The surface this binder covers, on a bacterial DinB family protein, is mostly helical. A hydrophobic stretch of one helix runs from a neighboring strand and loop toward a more polar patch of asparagine, glutamine and histidine.

The target's sequence: MASPQTPLELIAGQLDWANTNINNNLDFIPDDKLDWKPAPEAKSVLEIINHAAATVNMFTLVAAGKPQTQLVPVTNREDAKALVTQIVGAHKEAIKNLDPSELGKMVELPIGPAPLSMVAGIPVVELVNHHGQITYIQTLLGDTQSHLVLG

The starting design, a 63-residue minibinder with three helices: MEFTEEEERAFYEFLNILIENGGDPRAFYFFEERARPLIKSFPDLSPRFISFFERLIRYFASN

Structure prediction before any mutation:
């Protein structure tokens, strides 16, 4: 019988799911549509990637107790893939290194205080939500097929 | 721990729901619709947790 995964191990797997599927979905957006905005107030695929990476980076640094840094925006598919992989890897490393005795510690966030155990999982919300936005843009461009990698 | 074990479990169940519905373009628009019944299924969630969860949903739905 396999031992149940811990919450942080489950989060790591969920982050891997998001990285895999965002990376794969980027291959189904034509090069000349990576900057396309569905409406003047909407984000393009590249803007979505840069926003999501910045948000995940912020939560990673909060979880690690480190000073905030700014990321350099990416402008093409290969750099976008690398950026998502980088910020997922960094967050996974940060949560792997959390002291278990600190997981109940309340951390200040823009949306209010939350325990570190929950802060560790918030990037999953960010990445899955924005993956959905990318698949919506894919659909608007005429590609209605699922490109999910199921495992 | 400022939130209860049940409140943290509700959050992790929400993450599971997100993954299970990931990649469906309509799931993005039904974020609150799916999250609200889940939270209501937990009988002992504090008003403080519910308020935090609602702010979380609105934060990511608007970005």
């Amino acid at each position: 019988m396999a031992s149940p995964q811990t919450p942080l191990e489950l989060i790591a797997g969920q982050l891997d799911w998001a990285n895999t599927n965002i990376n794969n979905n980027l291959d189904f957006i034509p090069d000349d549509k990576l900057d396309w905005k569905p409406a003047p107030e909407a984000k393009s695929v590249l803007e979505i990637i840069n926003h999501a990476a910045a948000t995940v980076n912020m939560f990673t640094l909060v979880a690690a107790g480190k000073p905030q840094t700014q990321l350099v925006p990416v402008t093409n598919r290969e750099d976008a893939k690398a950026l998502v992989t980088q910020i997922v890897g960094a967050h996974k490393e940060a949560i792997k290194n959390l002291d278990p005795s600190e997981l109940g510690k309340m951390v200040e966030l823009p949306i209010g205080p939350a325990p570190l155990s929950m802060v560790a999982g918030i990037p999953v919300v960010e990445l899955v939500n924005h993956h959905g936005q990318i698949t919506y843009i894919q659909t608007l461009l005429g590609d209605t097929q699922s490109h999910l990698v199921l495992g | 721990m400022e939130f209860t074990e049940e409140e943290e479990r509700a959050f992790y169940e929400f993450l599971n729901i997100l993954i299970e519905n990931g990649g469906d373009p309509r799931a993005f628009y039904f974020f609150e619709e799916r999250a609200r019944p889940l939270i209501k299924s937990f009988p002992d969630l504090s008003p403080r947790f519910i308020s935090f969860f609602e702010r979380l949903i609105r934060y990511f739905a608007s970005n």

Every structure and binding effect here comes from computation rather than experiment. Each round mutates the working design, the best so far, and is judged against it.

What does F14→L do to binding? It weakens predicted binding. In the binder's first helix, F14 rests against target V125, whereas leucine finds no steady contact, perhaps for lack of reach. Phenylalanine stays.

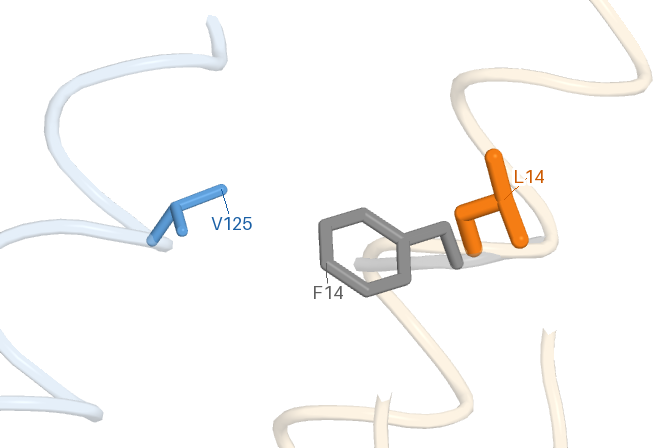
F14→L beside target V125, with the old side chain gray, the new one orange and the target blue. Dashes in these pictures mark polar contacts in a single prediction; some don't hold up in repeat predictions, and the text doesn't count them.

Is M1→S likely to improve, impair or maintain binding? It likely improves it. The binder's N-terminal methionine has no stable partner, but serine lies against target G104, and their backbones form a hydrogen bond. A small polar residue may let this end settle more easily. S1 enters the working design.

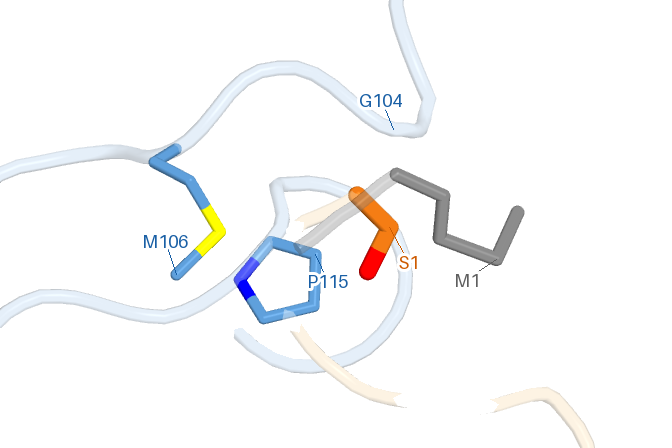
M1→S with target G104, M106 and P115.

Is binding preserved, improved or reduced after F49→L? It is predicted to be greatly reduced. F49, in the binder's third helix, packs against target M118, which leucine only grazes. Nearby binder F52 also loses target L109 and G112, suggesting that the ring supports its neighbors' packing.

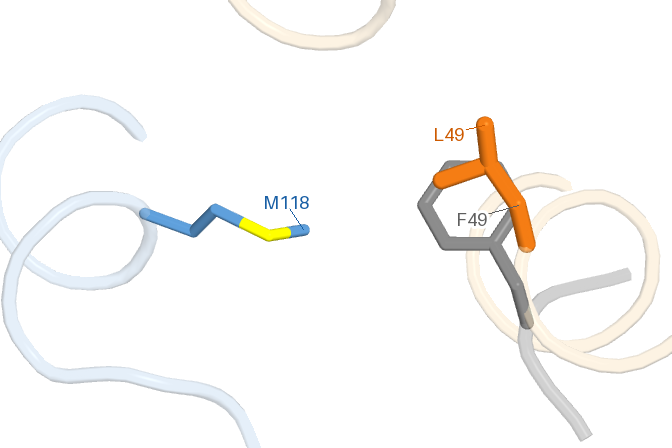
F49→L beside target M118.

Would you expect S1→D/L18→I/D24→T to loosen the binder's hold? Yes, the modelled hold loosens sharply. Aspartate gives up the contacts with target G104, isoleucine keeps leucine's partners, target V125 and V128, and threonine gains a backbone hydrogen bond to target T135. The detached N-terminus is a plausible cause, though these mutations cannot be judged separately.

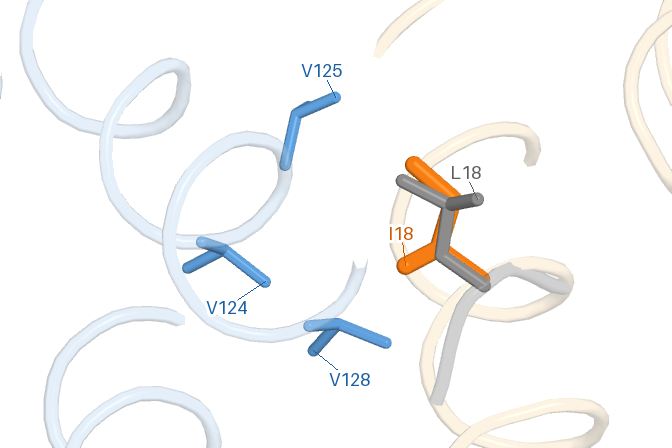
L18→I with target V124, V125 and V128.

Does P37→D/F60→V/N63→S leave the target more firmly bound? Yes, more firmly, by prediction. Binder position 37 has no steady target contact either way. Valine keeps target V125 and packs against N129, giving up phenylalanine's contacts with I122 and E126 and its backbone bond to N129. The C-terminal serine retains a backbone bond to target K43 and hydrogen-bonds to H51 and H130, as suits a small hydroxyl among histidines. The mutations share the credit and are carried forward together.

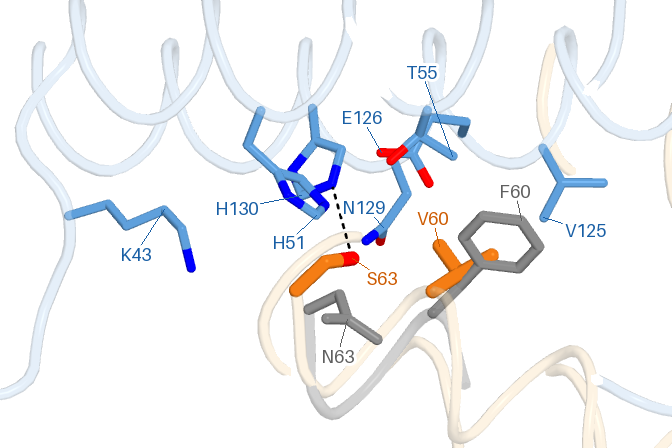
F60→V/N63→S with target K43, H51, V125, N129 and H130.

How does G22→W/Y59→L affect affinity? Predicted affinity decreases. Tryptophan, in the loop after the binder's first helix, packs against target W17 and V128 but loses glycine's backbone bond to H131. Leucine keeps tyrosine's partners, target F59 and I111. The loop may need glycine's flexibility, although either mutation could be responsible.

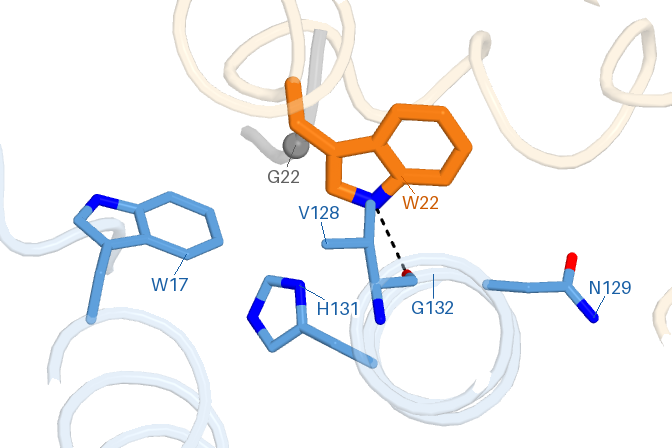
G22→W with target W17, V128 and H131.

What does F11→Y/L56→F do to binding? It weakens predicted binding considerably. Binder F11 lies on target M118, G121, I122 and V125. Tyrosine hydrogen-bonds to the backbone there but stops packing against I122 and V125. At binder position 56, phenylalanine trades target I111 for V125, and elsewhere the binder's bonds to G104 and S117 disappear. Together, the larger side chains may crowd this hydrophobic patch.

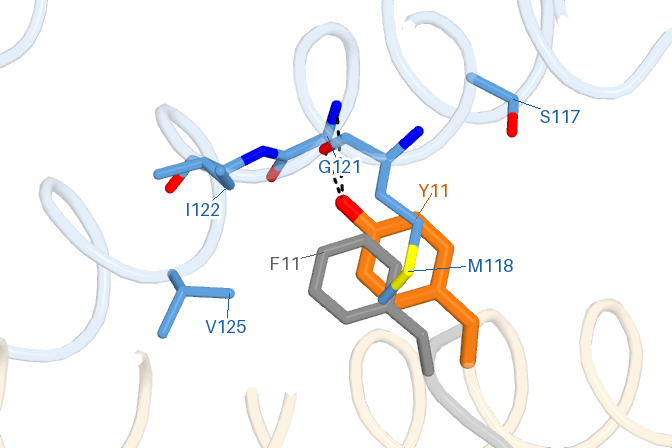
F11→Y with target M118, G121, I122 and V125.

Should F49→N/L56→H/S63→N improve, impair or maintain binding? It likely impairs it severely, and the modelled placement is too uncertain to reveal new contacts. Polar groups replace the binder side chains that covered target M118, I111 and I122, which plausibly costs hydrophobic packing. The serine that bonded to target H51 and H130 goes too.

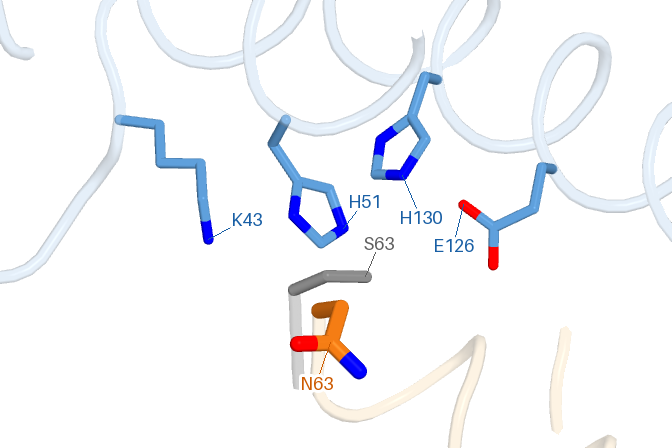
S63→N with target K43, H51, E126 and H130.

Following Y12→R/L18→E, is binding preserved, improved or reduced? Improved, the prediction says. Arginine keeps target P7 but gives up tyrosine's contacts with I11 and S117. Glutamate merely brushes target V128, where leucine packed against both V125 and V128. Binder L15 gains target I11 and binder P25 gains Y136, yet the contacts do not clearly explain the result. Both mutations join the working design.

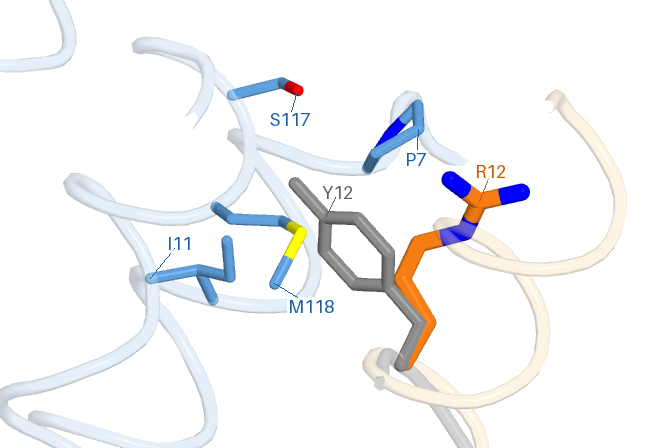
Y12→R with target P7, I11, S117 and M118.

Might F28→S/L56→R/V60→A loosen the hold? Yes, the predicted hold is far looser, and the binder cannot be placed reliably. F28 lay across target N129, G132 and Q133, L56 against I111 and I122, and V60 against V125 and N129. Shrinking side chains while bringing a charge to the isoleucines probably undermines much of that packing.

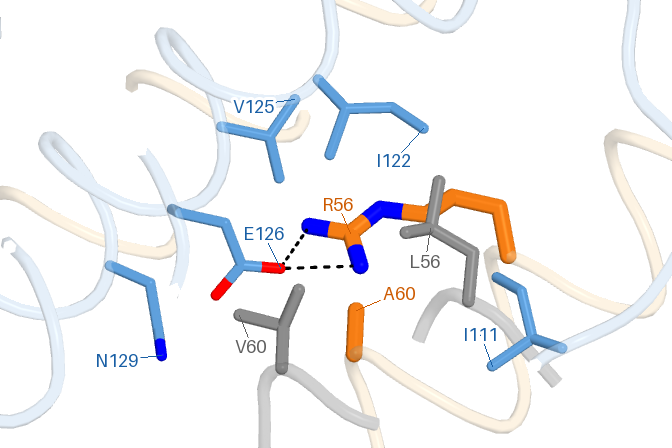
L56→R/V60→A with target I111, I122, V125 and N129.

Is the target held more firmly with F14→Y/F52→Y/S63→L? No, it is computed to be held less firmly. Y14 loses target V125, as leucine did there. Y52 gains a hydrogen bond to the backbone of target G112 but loses L109 and M118. L63 exchanges serine's hydrogen bonds for packing on target T55 and F59. Each mutation sacrifices something, so none can be singled out.

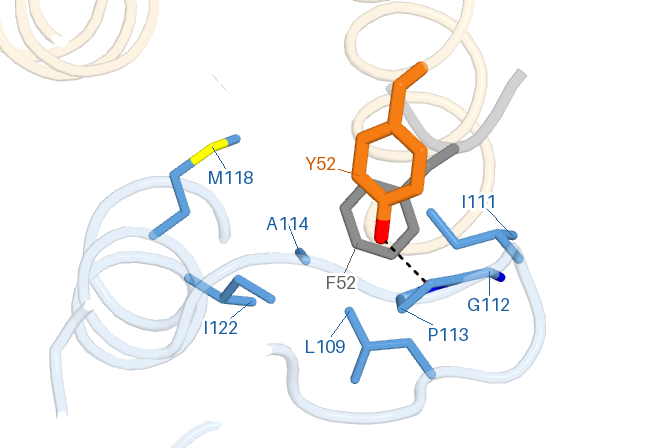
F52→Y with target L109, I111, G112 and M118.

What effect does F28→M have on affinity? There is no discernible effect on predicted affinity. In the binder's second helix, methionine keeps target Q133 and reaches Y136 while leaving N129 and G132, and binder Y29 gains a hydrogen bond to Y136. A long, flexible side chain apparently substitutes for the ring, but without a gain the working design keeps F28.

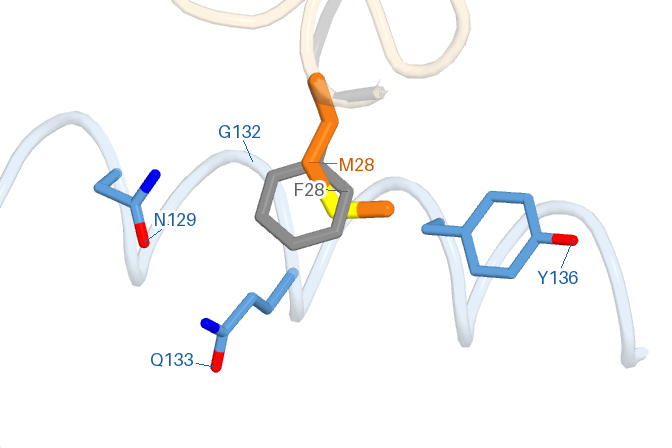
F28→M with target N129, G132, Q133 and Y136.

What happens to binding with R12→L/G23→A? Predicted binding weakens drastically, with no trustworthy arrangement of the complex. R12 had packed against target P7, while loop residue G23 only skimmed target W17, H131, T135 and L148. Alanine may strain a turn suited to glycine, but the contacts cannot separate that possibility from the loss of arginine.

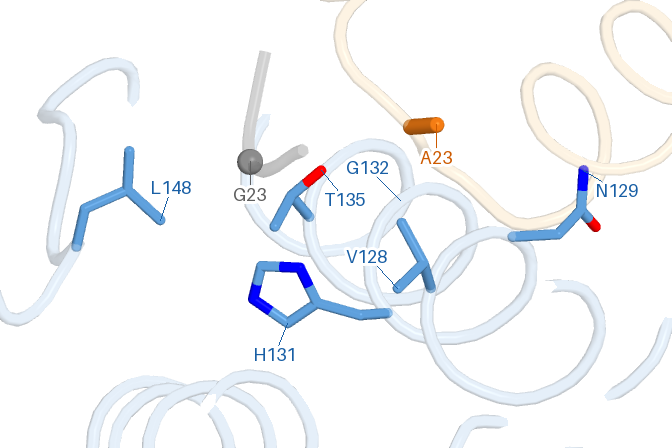
G23→A, laid onto the earlier design's pose, with target H131, T135 and L148.

Will G23→W improve, impair or maintain binding? It likely impairs it. Tryptophan packs against target W17, L148, V149 and L150, yet binder F11 loses target V125 and binder P25 loses Y136. Bulk in this loop seems to win peripheral contact at the expense of the wider fit.

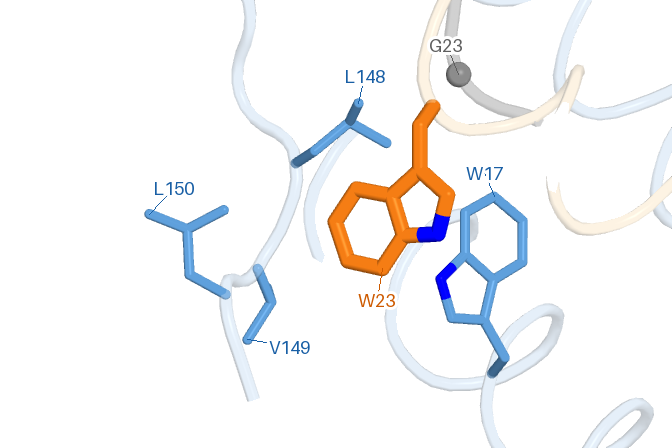
G23→W, with the old binder laid onto the new pose, beside target W17, L148, V149 and L150.

Does I19→M/R55→Y/S63→H leave binding preserved, improved or reduced? Heavily reduced, in the model. Methionine keeps isoleucine's partners, target Q14, W17 and V124. Tyrosine still rests on target I111 but lacks arginine's hydrogen bond to its backbone, and histidine makes only glancing contact where serine bonded to target K43, H51 and H130. Lost hydrogen bonds at both sites may contribute.

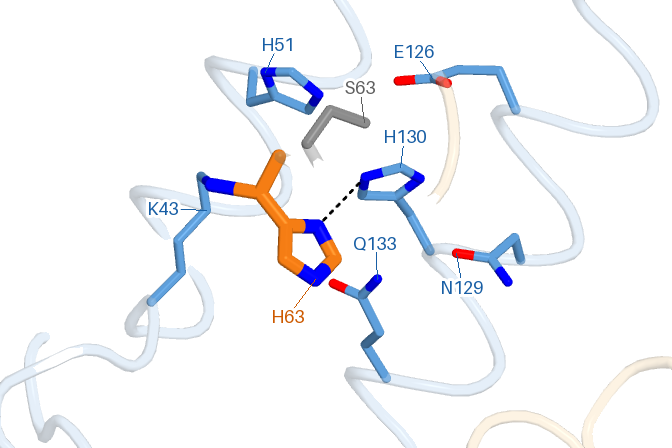
S63→H with target K43, H51, H130 and Q133.

Would Y29→M loosen the hold? No, the expected hold is essentially unchanged. Both side chains pack against target Y136, so this contact appears to need neither a ring nor a hydroxyl. The working design retains Y29.

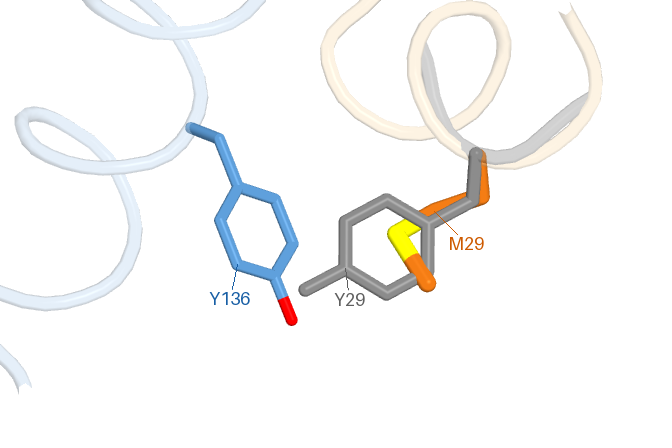
Y29→M beside target Y136.

Does F28→L/Y29→G bind the target more firmly? No, far less firmly, by prediction. Neither new residue holds a steady contact, so the second helix gives up its packing at these positions on target N129, G132, Q133 and Y136. Methionine served at either position alone, which suggests that reach matters. Glycine may also destabilize the helix.

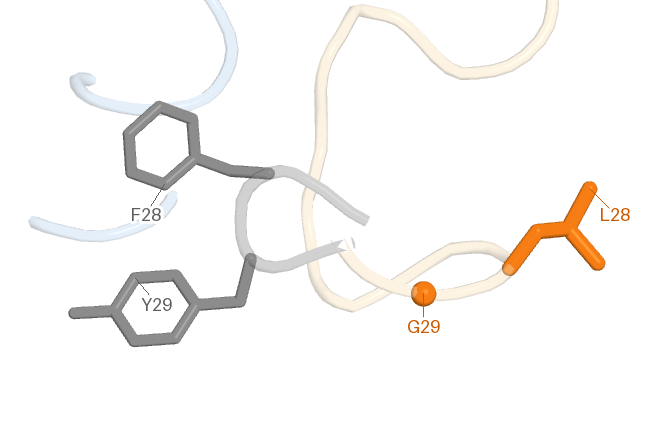
F28→L/Y29→G, with the old binder laid onto the new pose and no target residue near enough to draw.

How does affinity respond to L15→K/F49→L? Predicted affinity falls steeply, and the binder's position is uncertain. Lysine brings a charge where leucine nestled against target I11, G121 and V124. However, F49→L was already very costly alone, where it weakened the contact with target M118, so lysine's share is unknown.

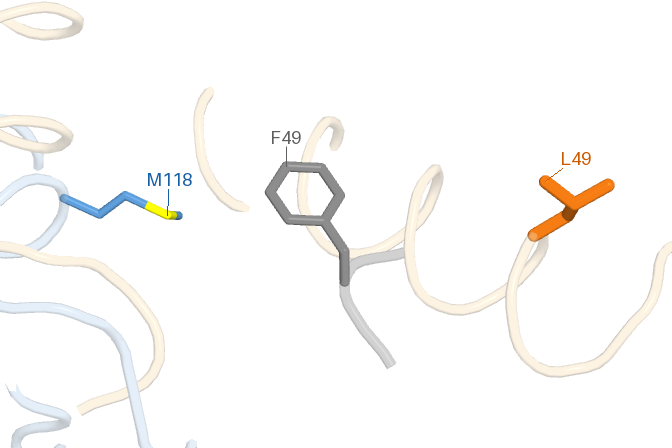
F49→L, laid onto the earlier design's pose, beside target M118.

The best design overall carries M1→S/Y12→R/L18→E/P37→D/F60→V/N63→S. Its interface is confidently modelled, and its predicted binding is far better than the starting design's.

Its sequence: SEFTEEEERAFREFLNIEIENGGDPRAFYFFEERARDLIKSFPDLSPRFISFFERLIRYVASS

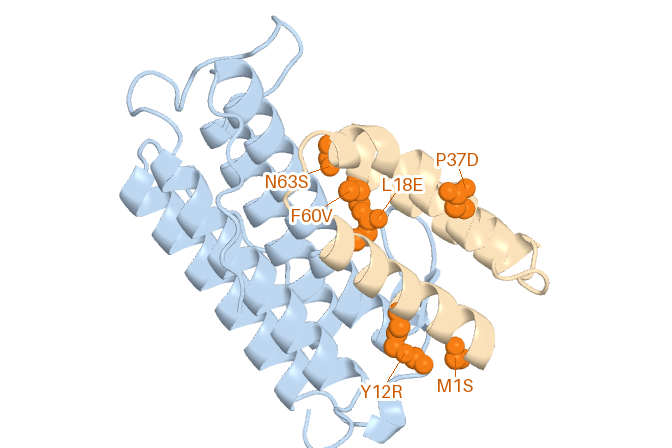
The final complex, with the target pale blue, the binder pale orange and the side chains that differ from the start as orange spheres.

What does this target want from a binder? The predictions favor close hydrophobic packing over target I111, M118, I122 and V125. Single mutations support phenylalanine at binder positions 14 and 49. The case for F11, F52, L15 and L56 rests on their contacts and on combined mutations. Binder positions 28 and 29 appear to need long, largely nonpolar side chains that reach target Q133 and Y136, and either accepts methionine.

At the edges, the predictions favor serine at binder position 1 against target G104 and, less certainly, serine at 63 among the target's histidines, R55 bonded to the backbone of target I111, and glycines at binder positions 22 and 23. The charged R12 and E18 are favored as a pair, and V60 together with D37 and S63. The predictions argue against polar or charged groups on the hydrophobic patch, bulk in the glycine loop, and new contacts that come at the cost of existing packing.